The target is an ABM domain-containing protein from Actinomycetes.

Target sequence: MTVIVAGHLTMAPDDREEFLRGHRHIVEESRKAPGCVDLSISPDPLDPGRVNIFEHWESPQTLDDWRSVAPPPKCDVQINDGSMYKHDVAKSGPPFDA

Starting antibody Fv, with its heavy chain (HC) and light chain (LC) each numbered sequentially: VH: QVQLVQSGAEVKKPGSSVKVSCKASGGFSSKDAVSWVRQAPGQGLEWMGWILIKDGETNYAQKFQGRVIITADESSNTAYMELNSLKSEDTAVYYCAKGRSYDDYWYPYIFLLGFDIWGQGTMVTVSS VL: DIVLTQTPLSLPVSLGDQASISCRSSQSLSSGGKVRTMHWYLQKPGQSPKLLIYKVFHRASGVPDRFSGSGSGTDFTLKISRVEAEDLGVYFCSQDDEEGPTTFGAGTKLELK

A model of the two together, with the target as the first chain:
Amino acid sequence: MTVIVAGHLTMAPDDREEFLRGHRHIVEESRKAPGCVDLSISPDPLDPGRVNIFEHWESPQTLDDWRSVAPPPKCDVQINDGSMYKHDVAKSGPPFDA
Amino acid sequence: QVQLVQSGAEVKKPGSSVKVSCKASGGFSSKDAVSWVRQAPGQGLEWMGWILIKDGETNYAQKFQGRVIITADESSNTAYMELNSLKSEDTAVYYCAKGRSYDDYWYPYIFLLGFDIWGQGTMVTVSS
Amino acid sequence: DIVLTQTPLSLPVSLGDQASISCRSSQSLSSGGKVRTMHWYLQKPGQSPKLLIYKVFHRASGVPDRFSGSGSGTDFTLKISRVEAEDLGVYFCSQDDEEGPTTFGAGTKLELK
């Protein structure tokens, strides 16, 4: 079924803008990839060294297909810490019950 | 720009060993992976194994398991490939090649981005 | 074991021709829960191989835009839109496993008619 990959990475605050610039092309190309429902890489509004990551794929296969051809980052930023998980989605629907 | 400079040609007798060096003129990065690839005369390319610079982890092709030892000395920016129990079919040009090991919290795999820098090759001739 | 089959083994061309080289893998890039990828190298006579295309589509630094890669699954192609003299030599495809060995195709010799 669909999968979500989500979490965050932590880096030196001075490196975050370089990280975001070095990943722009990955966001653009990932959103065009077959089976990509959505993908975003965003600066955290509270922690200046934190970047939040969200990926939503139609299936594990579409995620793996993308990973085999995805371009590398255009930066060499050291990642100090991170918490990333892949979630198998049991059910998807509107954000509230009707 | 990094260059890989290998040691000179060697002539060896069957049953002996050879150790080829590969020096990175601009130094190795902790994200570098060094592979050894050989090419017998008139033949294609054959991967022998790699070493990760960050921690010295190695992976050897099954054909060479037990005969090849790949090492690296970060302080001298030099990687080495030693091939033991040489046979005439080991006559080949031996290349070192560098790629990038990509490992972060987001990509759960280490993967190489191809071999973007190659040494000049070292001819090893095994004959009696 | 992964087997890469290149066709043709020899490709005679005239300068300015378009050239197309095929590489077929015995296994899909993303099968069996593993992620694999495909690269292309050129070895000119008397020289070391040089990386041309990595991860199916991406030109290595300094590679002219007349080189392009395409393909998916088990079938991959390298194209040269206008062959120049410096493009002559042997082209190898390769497949990397995320934790395993690199496999090379047997090579395709691009040569003048």

Every structure and effect described here came from a prediction model, and none was measured.

## Mutant 1: LC Arg36

With LC arginine 36 changed to lysine, interaction with the target was predicted to be essentially unaffected. Both side chains only grazed target Ser68 from the CDR-L1 loop. Exchanging one long, positively charged residue for another probably mattered little at such a marginal contact. The starting design remained the parent sequence.

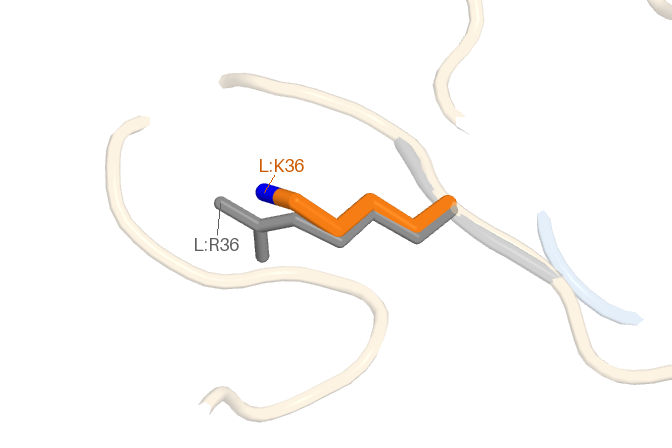
LC arginine 36 to lysine, with the old side chain in gray and the new in orange; target residues, blue in these close-ups, are too distant to appear here. Only one of the repeated predictions is pictured each time, with dashes for its possible hydrogen bonds; some don't hold up in repeat predictions, and the text doesn't count them.

## Mutant 2: HC Lys31 and LC Phe57

In the mutant combining HC lysine 31 to aspartate and LC phenylalanine 57 to isoleucine, predicted recognition was poorer than in the parent sequence. HC Lys31, in CDR-H1, had formed a salt bridge with target Asp76, whereas aspartate put two negative charges close together. HC Arg100 also lost its salt bridge to that target residue, and LC Ser30 its backbone hydrogen bond to target Gln61. LC Ile57 still lay against target Val69, as phenylalanine had. Repulsion was a plausible cause, but either change could have contributed. Neither was kept.

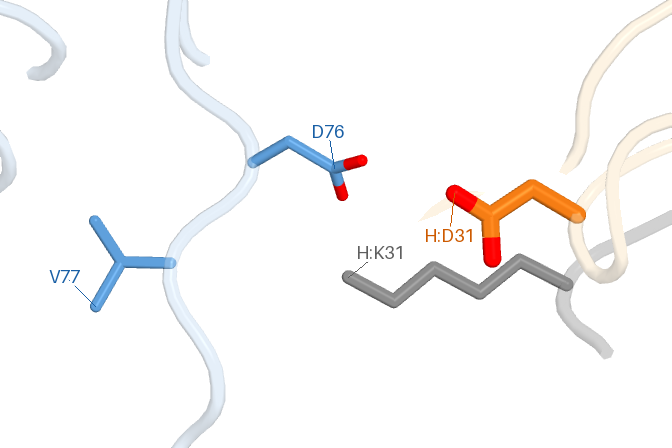
HC lysine 31 to aspartate, with target Asp76 and Val77.

## Mutant 3: HC Leu113

According to the model, HC leucine 113 to isoleucine probably did not alter affinity. Both isomers rested against target Pro72 from CDR-H3, suggesting that the proline ring accepted either shape of medium-sized hydrophobic side chain. HC Lys31 gained some packing against target Asp76, with no evident benefit. The parent sequence stayed as it was.

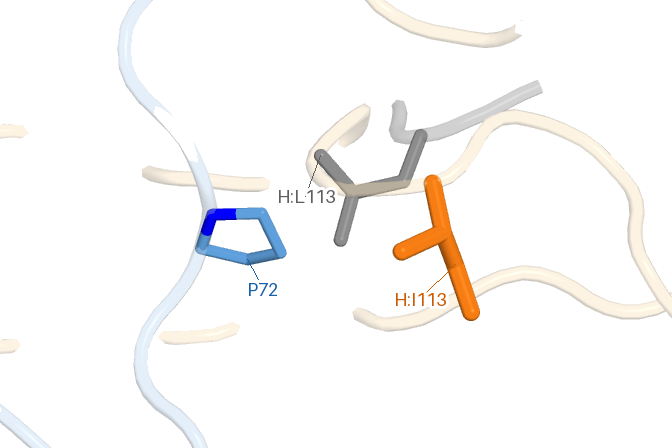
HC leucine 113 to isoleucine, with target Pro72.

## Mutant 4: LC Val35 and His58

For LC valine 35 to glutamate together with LC histidine 58 to glutamate, predicted binding deteriorated sharply. LC Val35 had nestled against target Asp64, Arg67 and Ser68. LC His58, in CDR-L2, had hydrogen-bonded to the backbone of target Val69 and touched target Pro71.

The model could not place this mutant reliably, so its contacts were unknown. Glutamate might have been repelled by target Asp64, and it cannot normally donate a hydrogen bond as histidine can. Both changes were discarded.

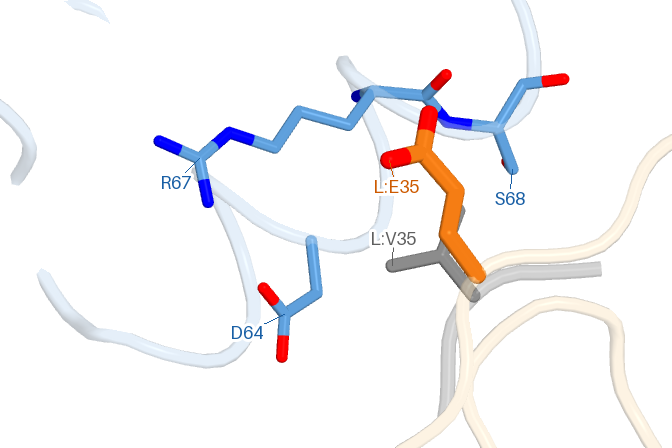
LC valine 35 to glutamate, overlaid on the parent's pose, with target Asp64, Arg67 and Ser68.

## Mutant 5: HC Tyr105

The model indicated that HC tyrosine 105 to isoleucine strengthened the interface. From CDR-H3, tyrosine had lain across target Ile79, Asp81 and Gly82. Isoleucine kept the contact with target Gly82 and reached Leu9 on a target strand, while LC Arg36 gained a backbone hydrogen bond to target Ser68. A compact, nonpolar side chain probably suited this hydrophobic spot better than a large ring with a polar tip. This mutant became the parent sequence.

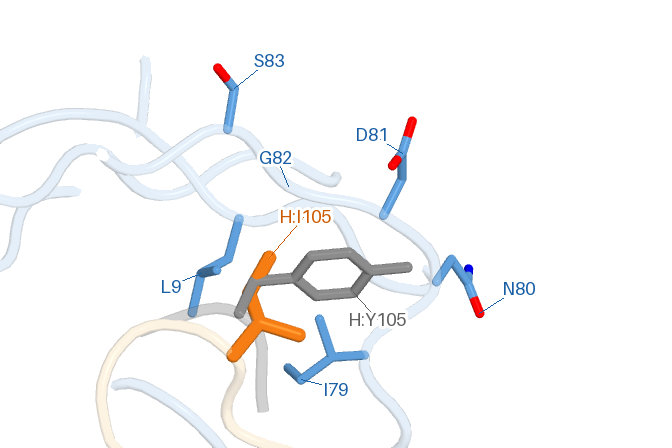
HC tyrosine 105 to isoleucine, with target Leu9 and Ile79 through Ser83.

## Mutant 6: LC Phe57

Set against the new parent sequence, LC phenylalanine 57 to isoleucine, now alone, was predicted to bind more weakly. The CDR-L2 phenylalanine had packed against target Val69, which isoleucine scarcely reached. Hydrophobicity alone was apparently insufficient without the ring's length and breadth. This also meant that mutant 2 could not be attributed simply to charge repulsion. Phenylalanine was retained.

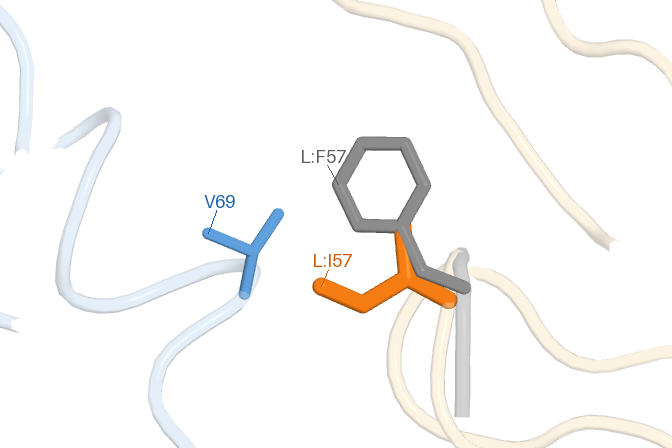
LC phenylalanine 57 to isoleucine, with target Val69.

## Mutant 7: HC Tyr109, LC Ser30 and LC Lys55

With HC tyrosine 109 to serine, LC serine 30 to asparagine and LC lysine 55 to arginine, the modelled interaction was disfavoured. Neither residue at HC 109 held a consistent target contact. LC Ser30 had hydrogen-bonded to target Gln61 and Asp65; asparagine kept Asp65 but exchanged Gln61 for Ser68. Both packed against target Asp64.

LC Arg55 preserved lysine's hydrogen bonds to the backbone of target Arg67 and Ala70, but not its packing on target Val69. LC Leu29 also left target Ser68. The larger LC side chains may have fitted the target helix less well, though no change was isolated. None was carried forward.

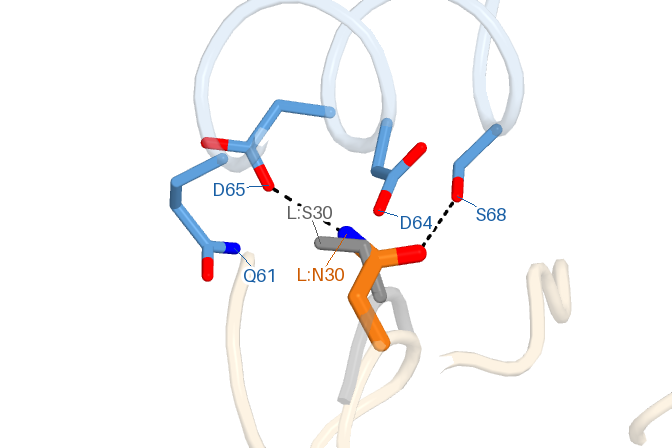
LC serine 30 to asparagine, with target Gln61, Asp64, Asp65 and Ser68.

## Mutant 8: LC Arg36, Lys55 and Val56

In the mutant carrying LC arginine 36 to lysine, lysine 55 to glycine and valine 56 to tyrosine, predicted recognition was far poorer than in the parent sequence. No dependable pose emerged. Glycine removed the amine that had bonded to the backbone of target Arg67 and Ala70, and tyrosine added bulk where LC Val56 had fitted against target Val69. These seemed the likelier causes, since LC Lys36 had been tolerated earlier, although that was before LC Arg36 formed its backbone bond to target Ser68. The parent sequence was unchanged.

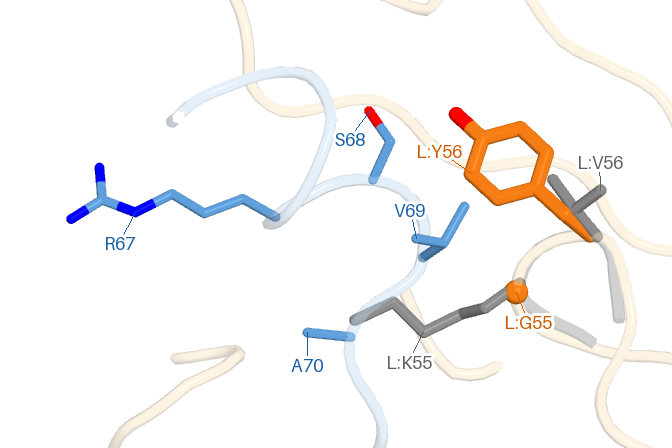
LC lysine 55 to glycine and valine 56 to tyrosine, overlaid on the parent's pose, with target Arg67, Ser68, Val69 and Ala70.

## Mutant 9: HC Leu113

By the model's estimate, HC leucine 113 to glycine probably lowered affinity. The packing against target Pro72 disappeared, as did the backbone hydrogen bond from LC Arg36 to target Ser68. Given that isoleucine had been tolerated, the position seemed to need hydrophobic bulk more than an exact shape. Glycine may also have loosened the loop. Leucine stayed.

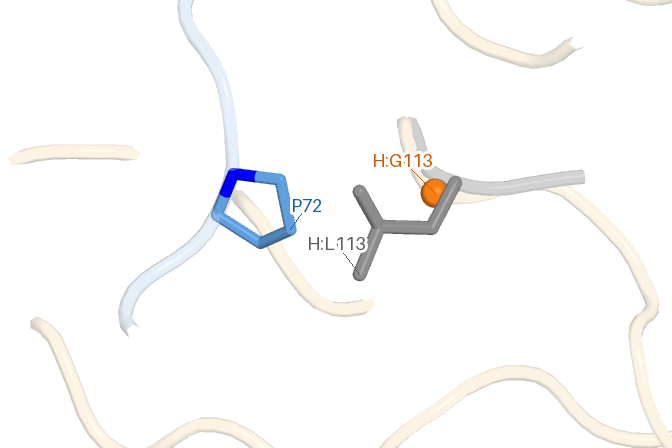
HC leucine 113 to glycine, with target Pro72.

## Mutant 10: LC Tyr54 and Asp96

For LC tyrosine 54 to glutamate with LC aspartate 96 to serine, predicted binding improved relative to the parent sequence. LC Tyr54, a framework residue, had packed against target Pro72, which glutamate only brushed. LC 96, in CDR-L3, had no stable target contact before or after. HC Asp103 gained packing against target Ile79, but the contacts did not clearly explain the improvement, and neither change could be credited alone. Both entered the parent sequence.

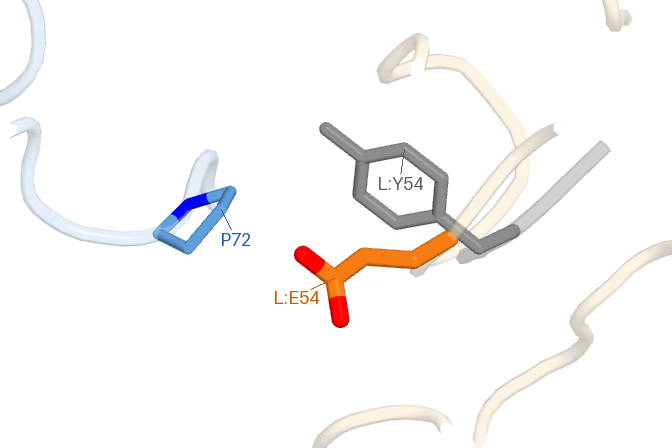
LC tyrosine 54 to glutamate, with target Pro72.

## Mutant 11: HC Arg100

The model suggested that HC arginine 100 to proline weakened the interface. In this parent sequence, the CDR-H3 arginine made only glancing contact with target Pro72, and proline made no lasting contact. HC Tyr109, however, lost the packing it had by then acquired against target Pro73. Proline restricts the backbone, so it may have shifted the loop in a way that did not suit that tyrosine. The change was not kept.

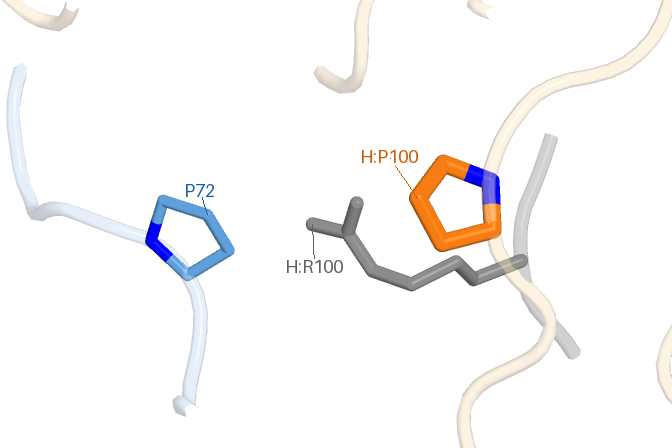
HC arginine 100 to proline, with target Pro72.

## Mutant 12: HC Leu112

Compared with the parent sequence, HC leucine 112 to isoleucine was expected to bind more weakly. Both side chains sat in CDR-H3 at the very edge of contact with target Arg67, so the local contacts offered no explanation. The loss of packing between LC Leu29 and target Ser68 hinted at an indirect effect. Leucine was retained.

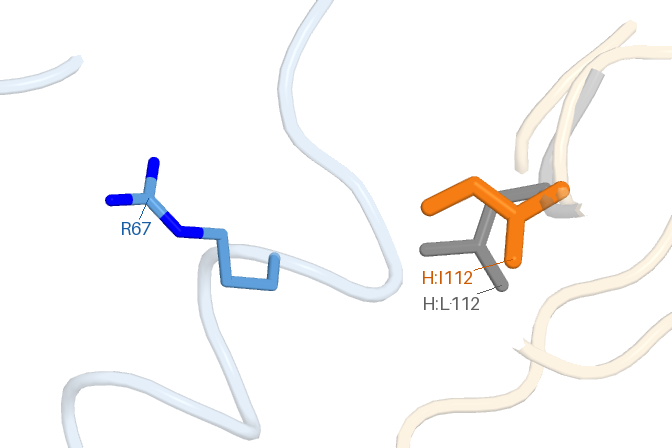
HC leucine 112 to isoleucine, with target Arg67.

## Mutant 13: HC Arg100, HC Tyr109 and LC Glu54

With HC arginine 100 to proline, HC tyrosine 109 to isoleucine and LC glutamate 54 to tyrosine, the predicted interaction was favoured. HC Pro100 again had no steady contact. HC Ile109 packed against target Pro72, whereas tyrosine had met Pro73, and the restored LC Tyr54 also settled against target Pro72. HC Pro108 gained contact with target Arg67, while HC Asp103 left target Ile79 and LC Leu29 left target Ser68.

Closer nonpolar packing around target Pro72 was a plausible explanation. Since HC Pro100 alone had been unfavourable, its effect either depended on the other changes or was outweighed by them. The whole set passed into the parent sequence.

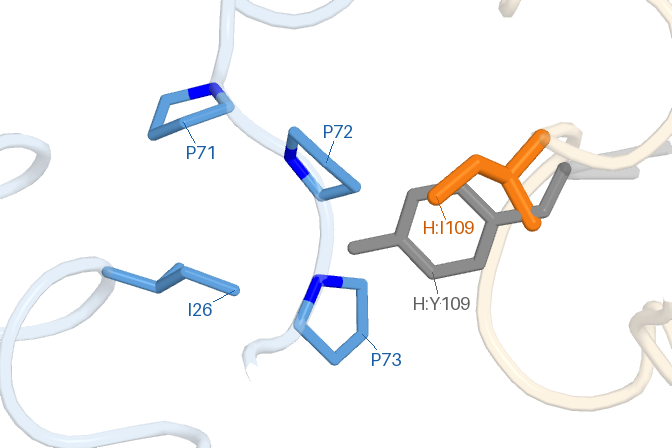
HC tyrosine 109 to isoleucine, with target Ile26, Pro71, Pro72 and Pro73.

## Mutant 14: LC His58

In the LC histidine 58 to asparagine mutant, modelled recognition was poorer than in the parent sequence. Histidine had both hydrogen-bonded to the backbone of target Val69 and packed against target Pro71, while asparagine hardly touched either. Although it can donate hydrogen bonds, asparagine probably lacked the reach and ring surface to fill both roles. Histidine was kept.

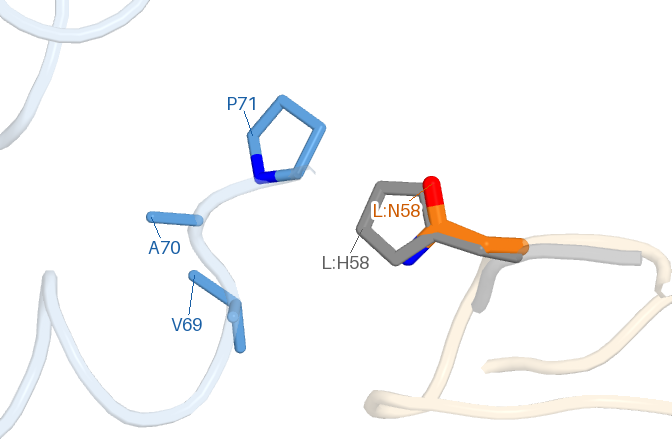
LC histidine 58 to asparagine, with target Val69, Ala70 and Pro71.

## Mutant 15: HC Tyr107, HC Leu113 and LC Tyr54

According to the model, HC tyrosine 107 to serine, HC leucine 113 to proline and LC tyrosine 54 to tryptophan together probably lowered affinity greatly. HC Ser107 gave up tyrosine's packing against target Arg67, and HC Pro113 gave up leucine's against target Pro72. LC Trp54 still reached target Pro72.

Elsewhere, HC Ile105 traded target Ile79 for Asp81, and LC Arg36 lost its backbone bond to target Ser68. New packing of HC Trp106 against target Leu9 and LC Leu29 against target Ser68 did not compensate. The lost CDR-H3 contacts were the likeliest cause, though the changes were not separated. None was adopted.

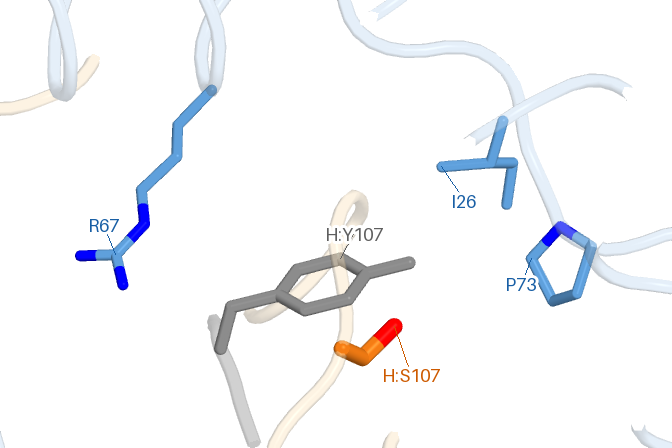
HC tyrosine 107 to serine, with target Ile26, Arg67 and Pro73.

## Mutant 16: LC Tyr54

For LC tyrosine 54 to proline, predicted binding deteriorated severely. Both this position and HC Ile109 lost contact with target Pro72, and HC Pro108 left target Arg67. HC Ile105 moved from target Ile79 to Met84, while HC Asp103 regained target Ile79 and LC Leu29 regained target Ser68. Because glutamate had been tolerated here in mutant 10, losing the ring was probably only part of the problem. Proline may have distorted the framework beside CDR-L2. Tyrosine stayed.

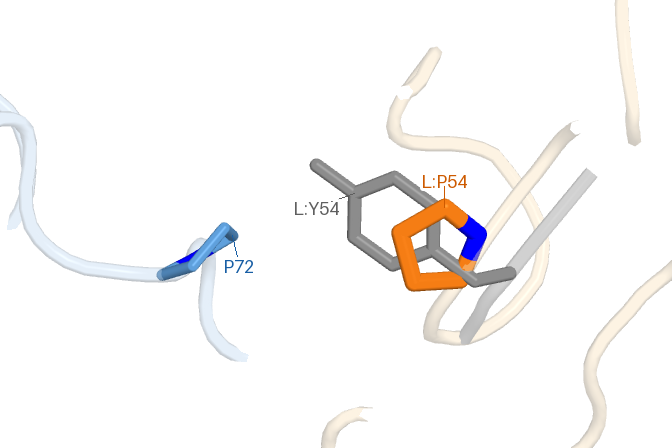
LC tyrosine 54 to proline, with target Pro72.

## The resulting design

Mutant 13 was the best overall, with a confidently modelled interface and far better predicted binding than the starting design. It carried HC arginine 100 to proline, tyrosine 105 to isoleucine and tyrosine 109 to isoleucine, plus LC aspartate 96 to serine.

Final sequence: VH: QVQLVQSGAEVKKPGSSVKVSCKASGGFSSKDAVSWVRQAPGQGLEWMGWILIKDGETNYAQKFQGRVIITADESSNTAYMELNSLKSEDTAVYYCAKGPSYDDIWYPIIFLLGFDIWGQGTMVTVSS VL: DIVLTQTPLSLPVSLGDQASISCRSSQSLSSGGKVRTMHWYLQKPGQSPKLLIYKVFHRASGVPDRFSGSGSGTDFTLKISRVEAEDLGVYFCSQSDEEGPTTFGAGTKLELK

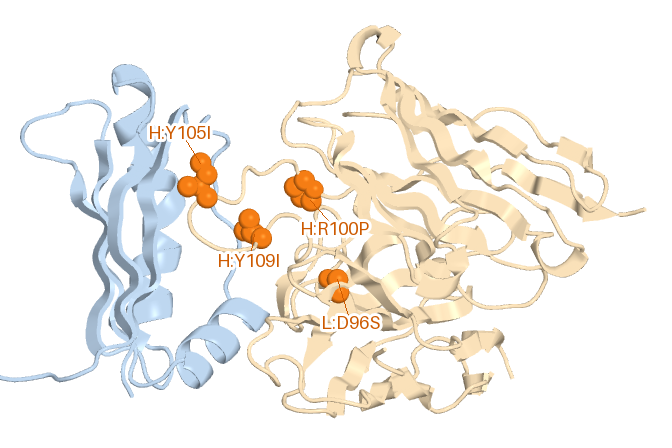
The final complex, with the target in pale blue, the antibody in pale orange and the side chains that differ from the start as orange spheres.

## What the predictions favoured

On the HC, the predictions favoured largely nonpolar packing from CDR-H3. Isoleucine at HC 105, against target Leu9, Ile79 and Gly82, was the only individually demonstrated gain. HC Trp106 lay among target His23, Ile41, Ile53 and Met84 and hydrogen-bonded to target Glu55, although it was never varied. HC Tyr107 and Pro108 covered target Arg67, and HC Tyr102 met target Pro73. Target Pro72 was surrounded by HC Ile109, LC Tyr54 and HC 113, where leucine or isoleucine served.

On the LC, the predictions favoured retaining the close fit along target Gln61 to Pro71. This meant a small hydrogen-bonding serine at LC 30, compact valines at LC 35 and 56, and lysine at LC 55 to bond to the target backbone, though these were tested only in combinations. Single changes supported the rings of LC Phe57 and His58, beside target Val69 and Pro71.

The predictions argued against shrinking those rings, glycine at HC 113, isoleucine at HC 112 and proline at LC 54. Less certainly, they discouraged acidic side chains facing target Asp64 or Asp76, and proline at HC 100 without its accompanying changes.